# Designing a minibinder against a TIGR03086 family protein

A phenylalanine on a strand, next to a group of helices and loops, is the landmark of this site on a TIGR03086 family protein from Actinomycetes. The binder is a helical minibinder of 94 residues. All structures and outcomes here are computed, and none is measured.

Target: MDIETDTEATDADGPKNQDGGRPDLEPPARHMAELAGAVGDGQLGDRTPCPDYAVRDLLAHVSGLTVAFCAAAKKEFGPLTDTAPGTVPNPELAADWRTALPRQLADLIAAWHSPAAWEGETRAGGFTLPAVVAGRIALNELVVHGWDLARATGQRYAPDPASLGVSYALLGQPDSPTRAPAFGPAVGVARDAPFVDRVIGLSGRSPDWKP

Starting binder: MSEEAKEYLAKLRKIRERLAALVEKVAEDDDDDDEEELREELQEIMKEFREVVKAFMKDAPDDDEEAFEELEEEQREFIRLVIQVLMKYFSFRR

This is the structural model for those sequences.
């Protein structure tokens, strides 16, 4: 009788969400790439749910956060991880963004698939913080800004349920004393509203927002 | 639960309370004056919490299941509060 004693029950063998500390950025990042790829040149000046961002500004913001959180995953510290977000004016959308952004999102996916990305501490936004926190913030950015982009450009928003669940837990209940002030007041939605609308309301956005 | 674990958990709760006060301070501030001071305070709170968890892991008996369950709960709540402050500084636009 041969013993097959390979260590196959490691964290690396399961889906990243199964160990409770490693959500999977791939579904929301792929959805973001699909949404961005369908944006027409004529839409770049359109409004978004972010009052200070036209579509081009939102895309530039997504590109910047994608590169920054990719560096955070790799623990390659420097200006990308050490710059506080409020010290830079609205980012400019790079001329080659249609090629660069999908590649940046693919790089982000690959970087956060590494178990080492989730261990210990990293840097993002000028902070040293637990890597598990950085990865969750990055995921939430993709979920919420994916909705912003889809709504601004008339596209279907189809986030995966696992990523919505991570954002729901992170954003907190509307009446929680610990709900994050940076999201602003939660927008109330019906208790039987689609889960996506309830998550978007927790982010301080109206699910009914129109261009 | 051992007396050492109780003392460490009490320290963690006090650090979490200090972080909760910071969350309220950030929520009440209409102006981003003293952003550097708030950043430094958050960094110190996170460092102190980590050091107490490290000491807990070193000193608590390995078989004290209740203590480790309470540690996990304290860590979960602490992380939620950290995220709340950090989201302010990631400057989500509305």

Each variant mutates the incumbent, the best binder so far, and is compared with it.

## 1. R80L+F90M

Binder R80 grazes target T178, and F90, in the binder's tail, packs against F69, A124, G125 and I137. What do aliphatic replacements do?

Result: Predicted binding is unchanged. M90 trades target I137 for F127, while binder I83 picks up I137, perhaps compensating.

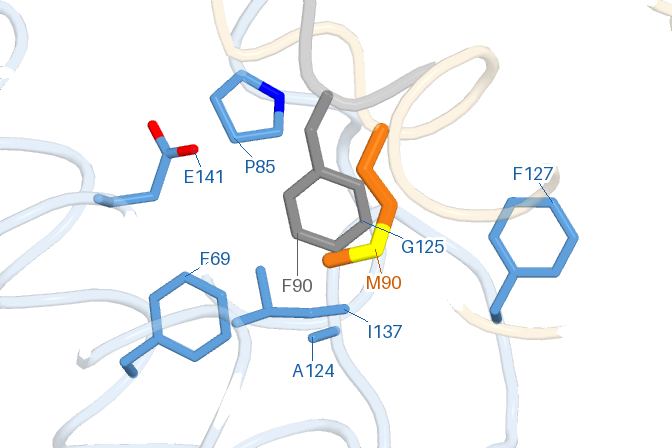
F90M near target F69, F127 and I137, with the old side chain gray, the new orange and the target blue. Only one of the repeated predictions is pictured each time, with dashes for its possible hydrogen bonds; the text follows the consensus of the predictions, so the two can differ.

## 2. R80K+Y89H

Binder R80 is peripheral, while Y89 rests on target F127. How do lysine and histidine compare?

Result: The pair is predicted to be neutral. In a shifted pose, H89 keeps F127 and hydrogen-bonds to the target's G125 backbone, possibly offsetting the bond binder R39 loses there.

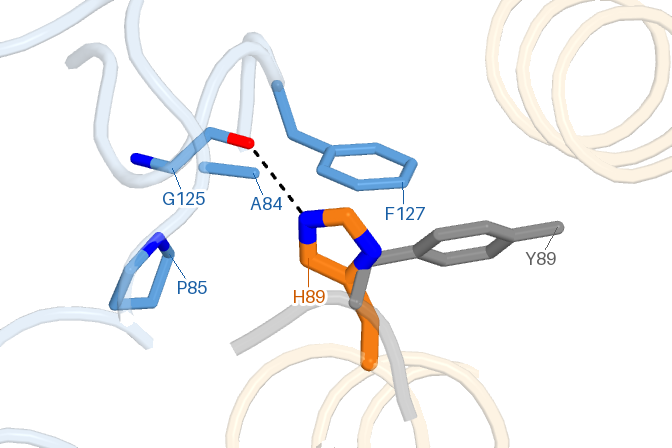
Y89H near target G125 and F127.

## 3. R80N+R94T

Binder R80 skims target T178. R94 packs on P51 and F183 and bonds to the backbone of A182, F183 and S203, close to positively charged R205. What follows from replacing both arginines?

Result: Predicted binding holds level. T94 makes no lasting contact, so the terminal arginine's network appears dispensable.

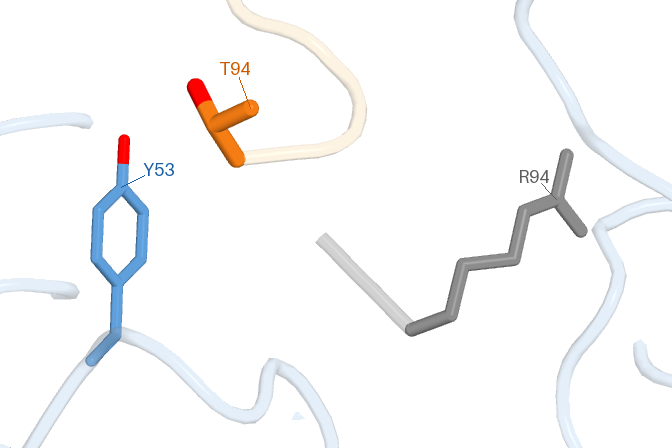
R94T near target Y53, with the old binder superimposed on the new pose.

## 4. Q43A+L86K+F90P

Binder Q43 touches target F127 and bonds to the T128 backbone. L86 lies against F127, L129 and I137, and F90 also reaches I137. How does this trio fare?

Result: Predicted binding is far weaker, with no reliable pose. Burying lysine among hydrophobic residues is a plausible cause, though the lost hydrogen bond and the proline may contribute.

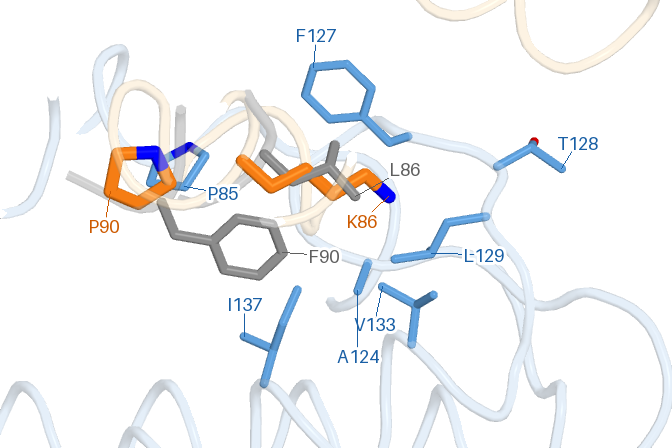
L86K+F90P overlaid on the incumbent's pose, near target F127, L129 and I137.

## 5. I83L+F90I

Binder I83 contacts target V133 and L170, and F90 sits by F69 and A124. Does reshaping these hydrophobic residues matter?

Result: Both mutations together are predicted to be tolerated. L83 adds target I137, I90 keeps most of the ring's contacts, and binder S91 bonds to target E141. The hydrophobic surface seems to accept several shapes.

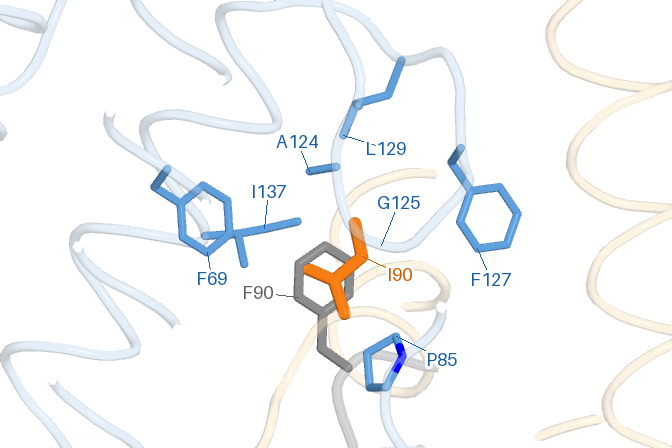
F90I near target F69, A124 and I137.

## 6. R39E+L81I+L86Y

Binder R39 bonds to the target's G125 backbone and, like L86, packs on F127. L81 has no stable contact. What is the combined effect?

Result: Predicted binding is about the same. The pose moves: E39 keeps target F127, I81 reaches T178, and Y86 retains F127 and L129 while bonding to the T128 backbone. These gains may balance lost packing by binder V23, L42 and Q43.

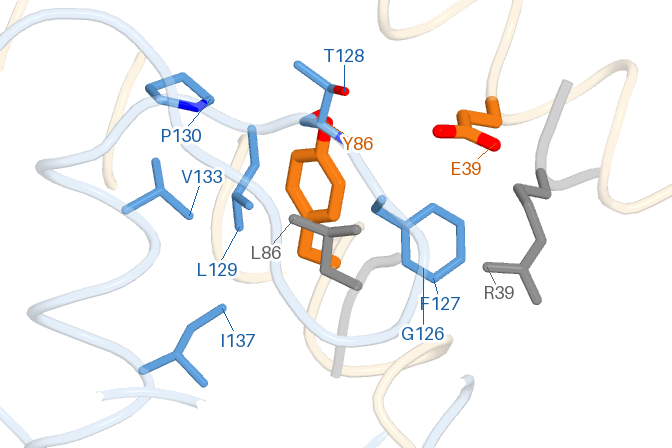
L86Y+R39E near target F127, T128 and L129.

## 7. L86Y+M87R+Y89L

Binder L86 and Y89 share target F127, while M87 packs against I137 and F183. What happens when all three change?

Result: The set is predicted to be deleterious, and its pose is uncertain. L86Y is tolerated in variant 6, so suspicion falls on placing arginine's charge against the hydrophobic partners of position 87, although no variant isolates it.

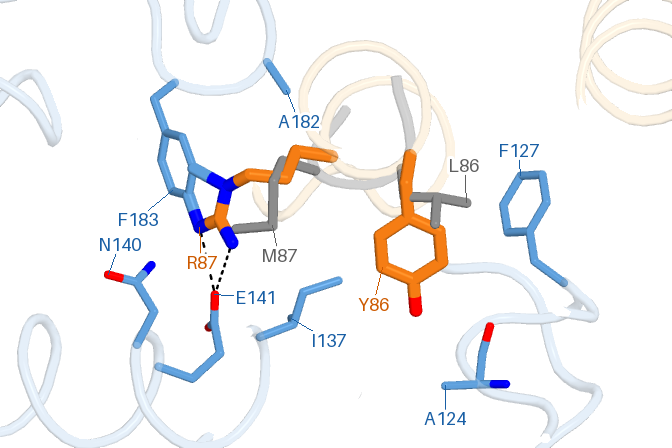
L86Y+M87R near target F127, I137 and F183.

## 8. Q84S+M87L

Binder Q84 lies along the target's T178–A180 loop, bonding to the T178 backbone, and M87 touches I137 and F183. How do serine and leucine perform?

Result: Predicted binding is unchanged. S84 only brushes the loop, but L87 preserves both of methionine's contacts, suggesting that a hydrophobic side chain suffices there.

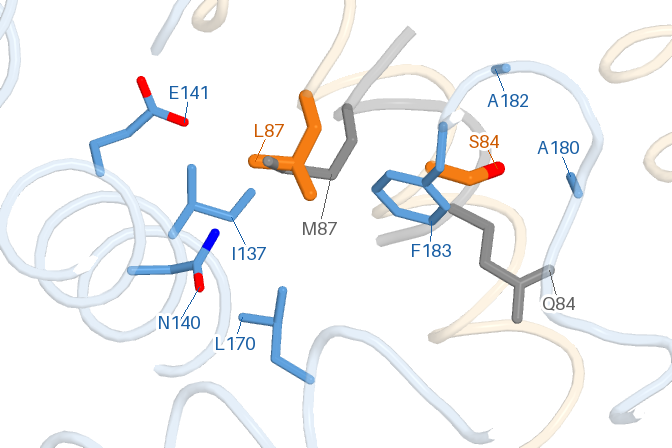
M87L+Q84S near target I137, A180 and F183.

## 9. R93F+R94Q

Binder R93 grazes target C50, P51, D52 and R205, and R94 bonds to the backbone around F183. What does removing these charges do?

Result: The change is predicted to be neutral. As the pose shifts, F93 packs on target R205 and Q94 just reaches Y53. The tail's end appears adaptable.

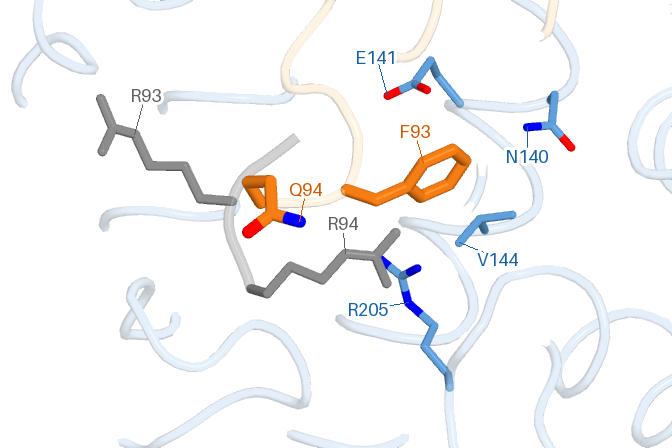
R94Q+R93F near target V144 and R205, with the old binder superimposed on the new pose.

## 10. R39E+Q84E

Binder R39 and Q84 bond to the target backbone at G125 and T178, respectively. How do two glutamates fare?

Result: Predicted binding is reduced, and no pose is dependable. R39E is tolerated in variant 6, which points to Q84E or the combination. Since serine is accepted at 84, an added charge beside backbone carbonyls is a likelier problem than losing glutamine.

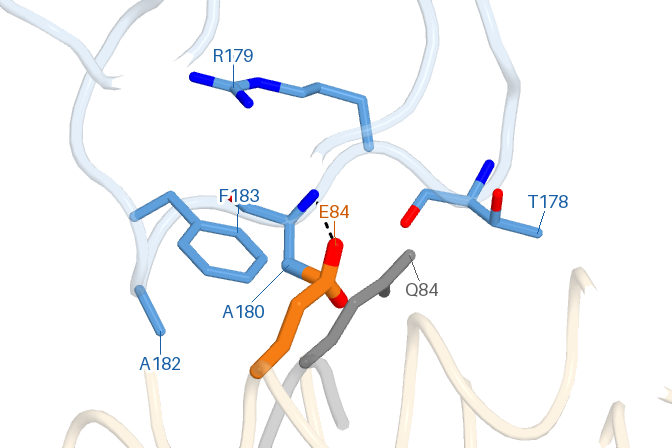
Q84E near target T178, R179 and A180.

## 11. Y89I+R93L

Binder Y89 leans on target F127, and R93 lightly touches the C50–D52 stretch. What do aliphatic residues bring?

Result: Predicted binding stays level. In an altered pose, I89 lets go of target F127 while L93 finds V144, so the ring at 89 seems optional.

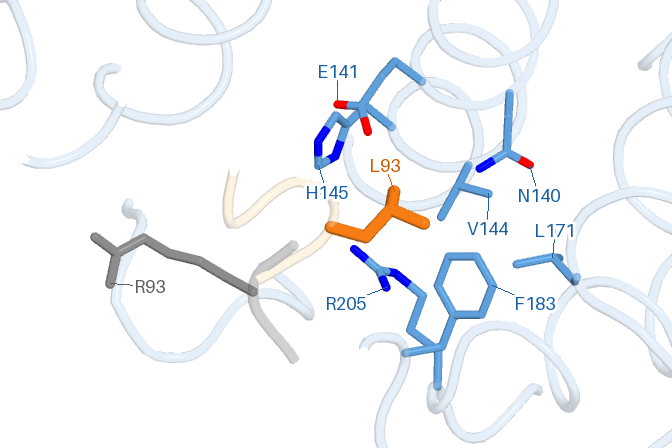
R93L near target V144, with the old binder superimposed on the new pose.

## 12. M46Y+Y89D+F90V

Binder M46 skims target T128 and P130, Y89 contacts F127, and F90 packs by A124 and I137. What comes of redistributing the aromatic rings?

Result: The trio is predicted to be tolerated. The binder shifts, and Y46 bonds to target E121 and packs on L129 and P130, perhaps making up for V90's near absence from the interface. D89 still touches F127.

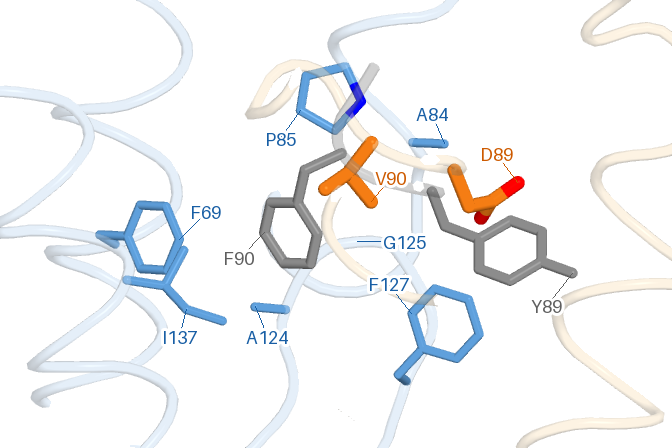
F90V+Y89D near target A124, F127 and I137.

## 13. R50F+R93K+R94L

Binder R50 forms a salt bridge with target E121, R93 grazes D52, and R94 packs on P51 and F183. What if all three are replaced?

Result: Predicted binding is unchanged. The pose shifts and neither F50 nor L94 holds a contact, so the salt bridge appears unnecessary.

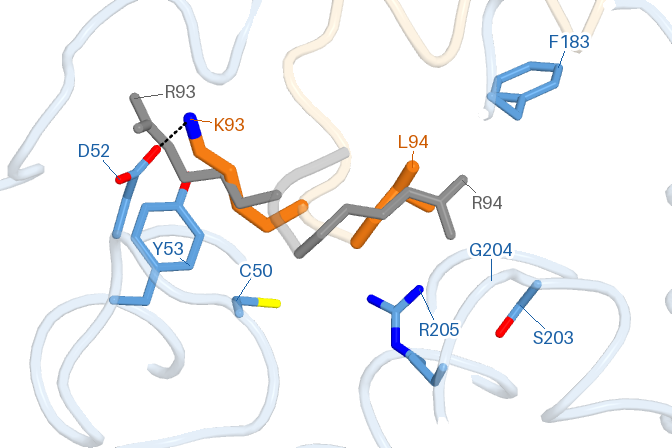
R94L+R93K near target D52, Y53 and R205.

## 14. R39Q+R94E

Binder R39 engages target G125 and F127, while R94 sits near R205. What do an amide and an acid do here?

Result: Predicted binding is weaker. Q39 keeps both contacts, but the pose moves and binder Q84 loses its bond to target T178. E94 ends up by target D52. Repulsion could explain why this pair suffers when uncharged residues at 94 are accepted.

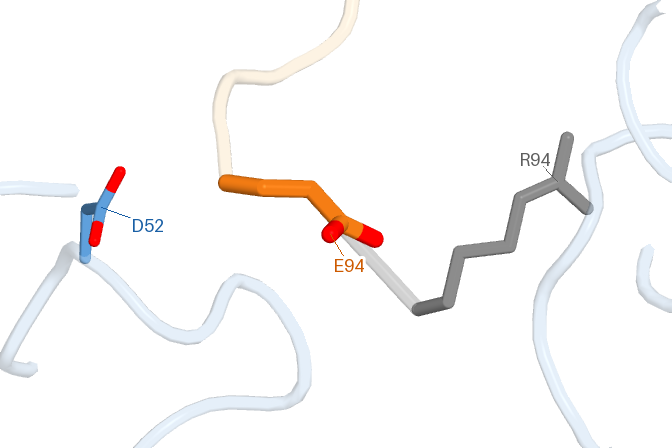
R94E near target D52, with the old binder superimposed on the new pose.

## 15. R39F+Q43N+R94Q

Binder R39 and Q43 both touch target F127 and bond to nearby backbone, and R94 contacts F183. How does this set compare?

Result: It is predicted to be neutral. F39 packs along target G125–F127, N43 bonds to the G126 backbone, and Q94 to that of F183. Keeping F127 covered may matter more than the exact side chains.

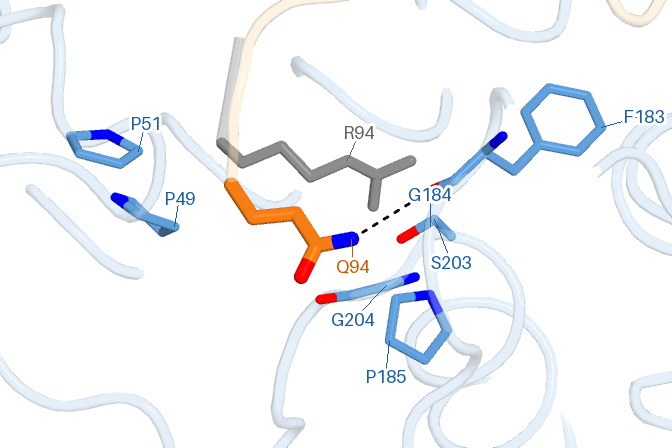
R94Q near target F183 and G204.

## 16. R50E+I83Y+F90D

Binder R50 pairs with target E121, I83 packs on V133 and L170, and F90 on F69, A124, G125 and I137. What is the net effect?

Result: Predicted binding is stronger, and this variant becomes the incumbent. In a shifted pose, Y83 packs against target I137, L170 and F183 and hydrogen-bonds to N140. E50 touches G120, and D90 leaves the interface. Tyrosine's ring and hydroxyl suit a hydrophobic patch with a polar neighbour, making it the likeliest contributor, though it is not tested alone.

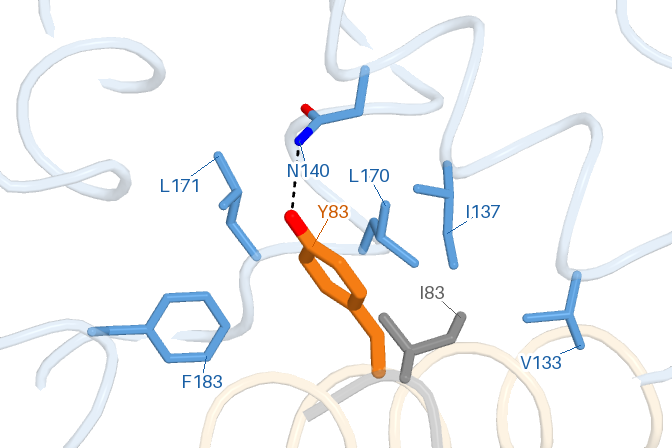
I83Y near target I137, N140, L170 and F183.

## 17. E50F+R94Q

In the incumbent, binder E50 touches target G120, and R94 now rests on H61. How do phenylalanine and glutamine fare?

Result: The pair is predicted to be beneficial and is carried forward. F50 packs on target P130, V132 and V133, while Q94 makes only glancing contacts. F50 finds no partner in variant 13, so its apparent value probably depends on the new pose.

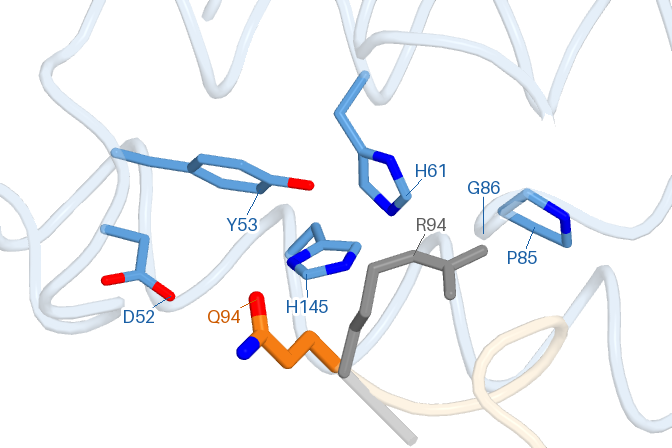
R94Q near target H61 and H145.

## 18. V23A+E24K

On the binder's first helix, V23 touches target T178, and E24 has no persistent contact. What do a smaller residue and a charge reversal do?

Result: Predicted binding is improved, and both mutations are kept. A23 retains target T178, and K24 packs on P177. Binder A27 and R80 also gain T178, the latter by a hydrogen bond. The helix may settle closer to this loop, but the two mutations' effects cannot be separated.

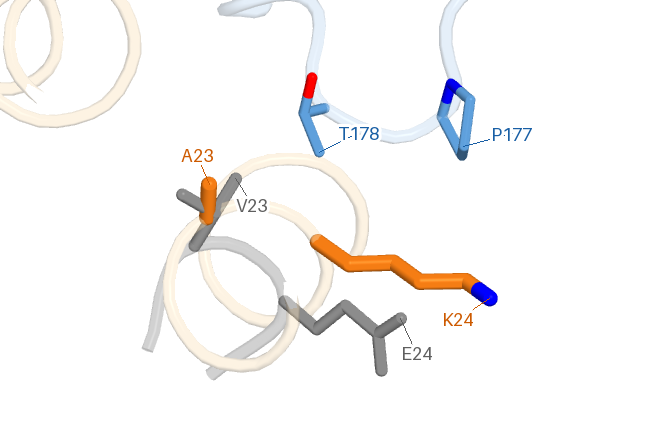
V23A+E24K near target P177 and T178.

## What this target wants

Variant 18 is the best overall. It carries V23A+E24K+R50F+I83Y+F90D+R94Q, and its predicted binding is far stronger than the start's, with a confidently modelled interface.

Final binder: MSEEAKEYLAKLRKIRERLAALAKKVAEDDDDDDEEELREELQEIMKEFFEVVKAFMKDAPDDDEEAFEELEEEQREFIRLVYQVLMKYDSFRQ

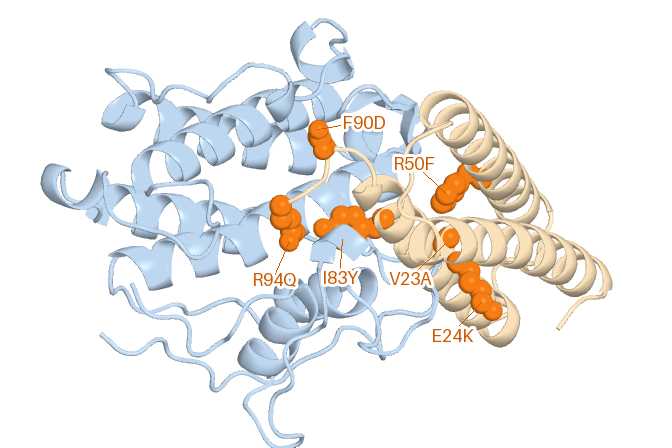
The final complex, with the target pale blue, the binder pale orange and side chains that differ from the start as orange spheres.

The predictions favor a hydrophobic centre on the binder's third helix: tyrosine at 83 to reach target I137, L170, F183 and N140, leucine at 86 against F127 and L129, and methionine or leucine at 87 against F183. Binder R39, Q43, Y89 and F92 also surround target F127, though 39, 43 and 89 accept substitutes.

At the edges, they favor phenylalanine at binder 50 against target P130 and V132 once Y83 is present, and alanine at 23 with lysine at 24 by the P177–T178 loop. An uncharged polar residue at binder 84 suits the target's loop backbone, while 90 and 93 are permissive.

The changes to avoid, each seen only in combination, are positive charge at binder 86 or 87, glutamate at 84 or 94, and possibly alanine at 43 or proline at 90.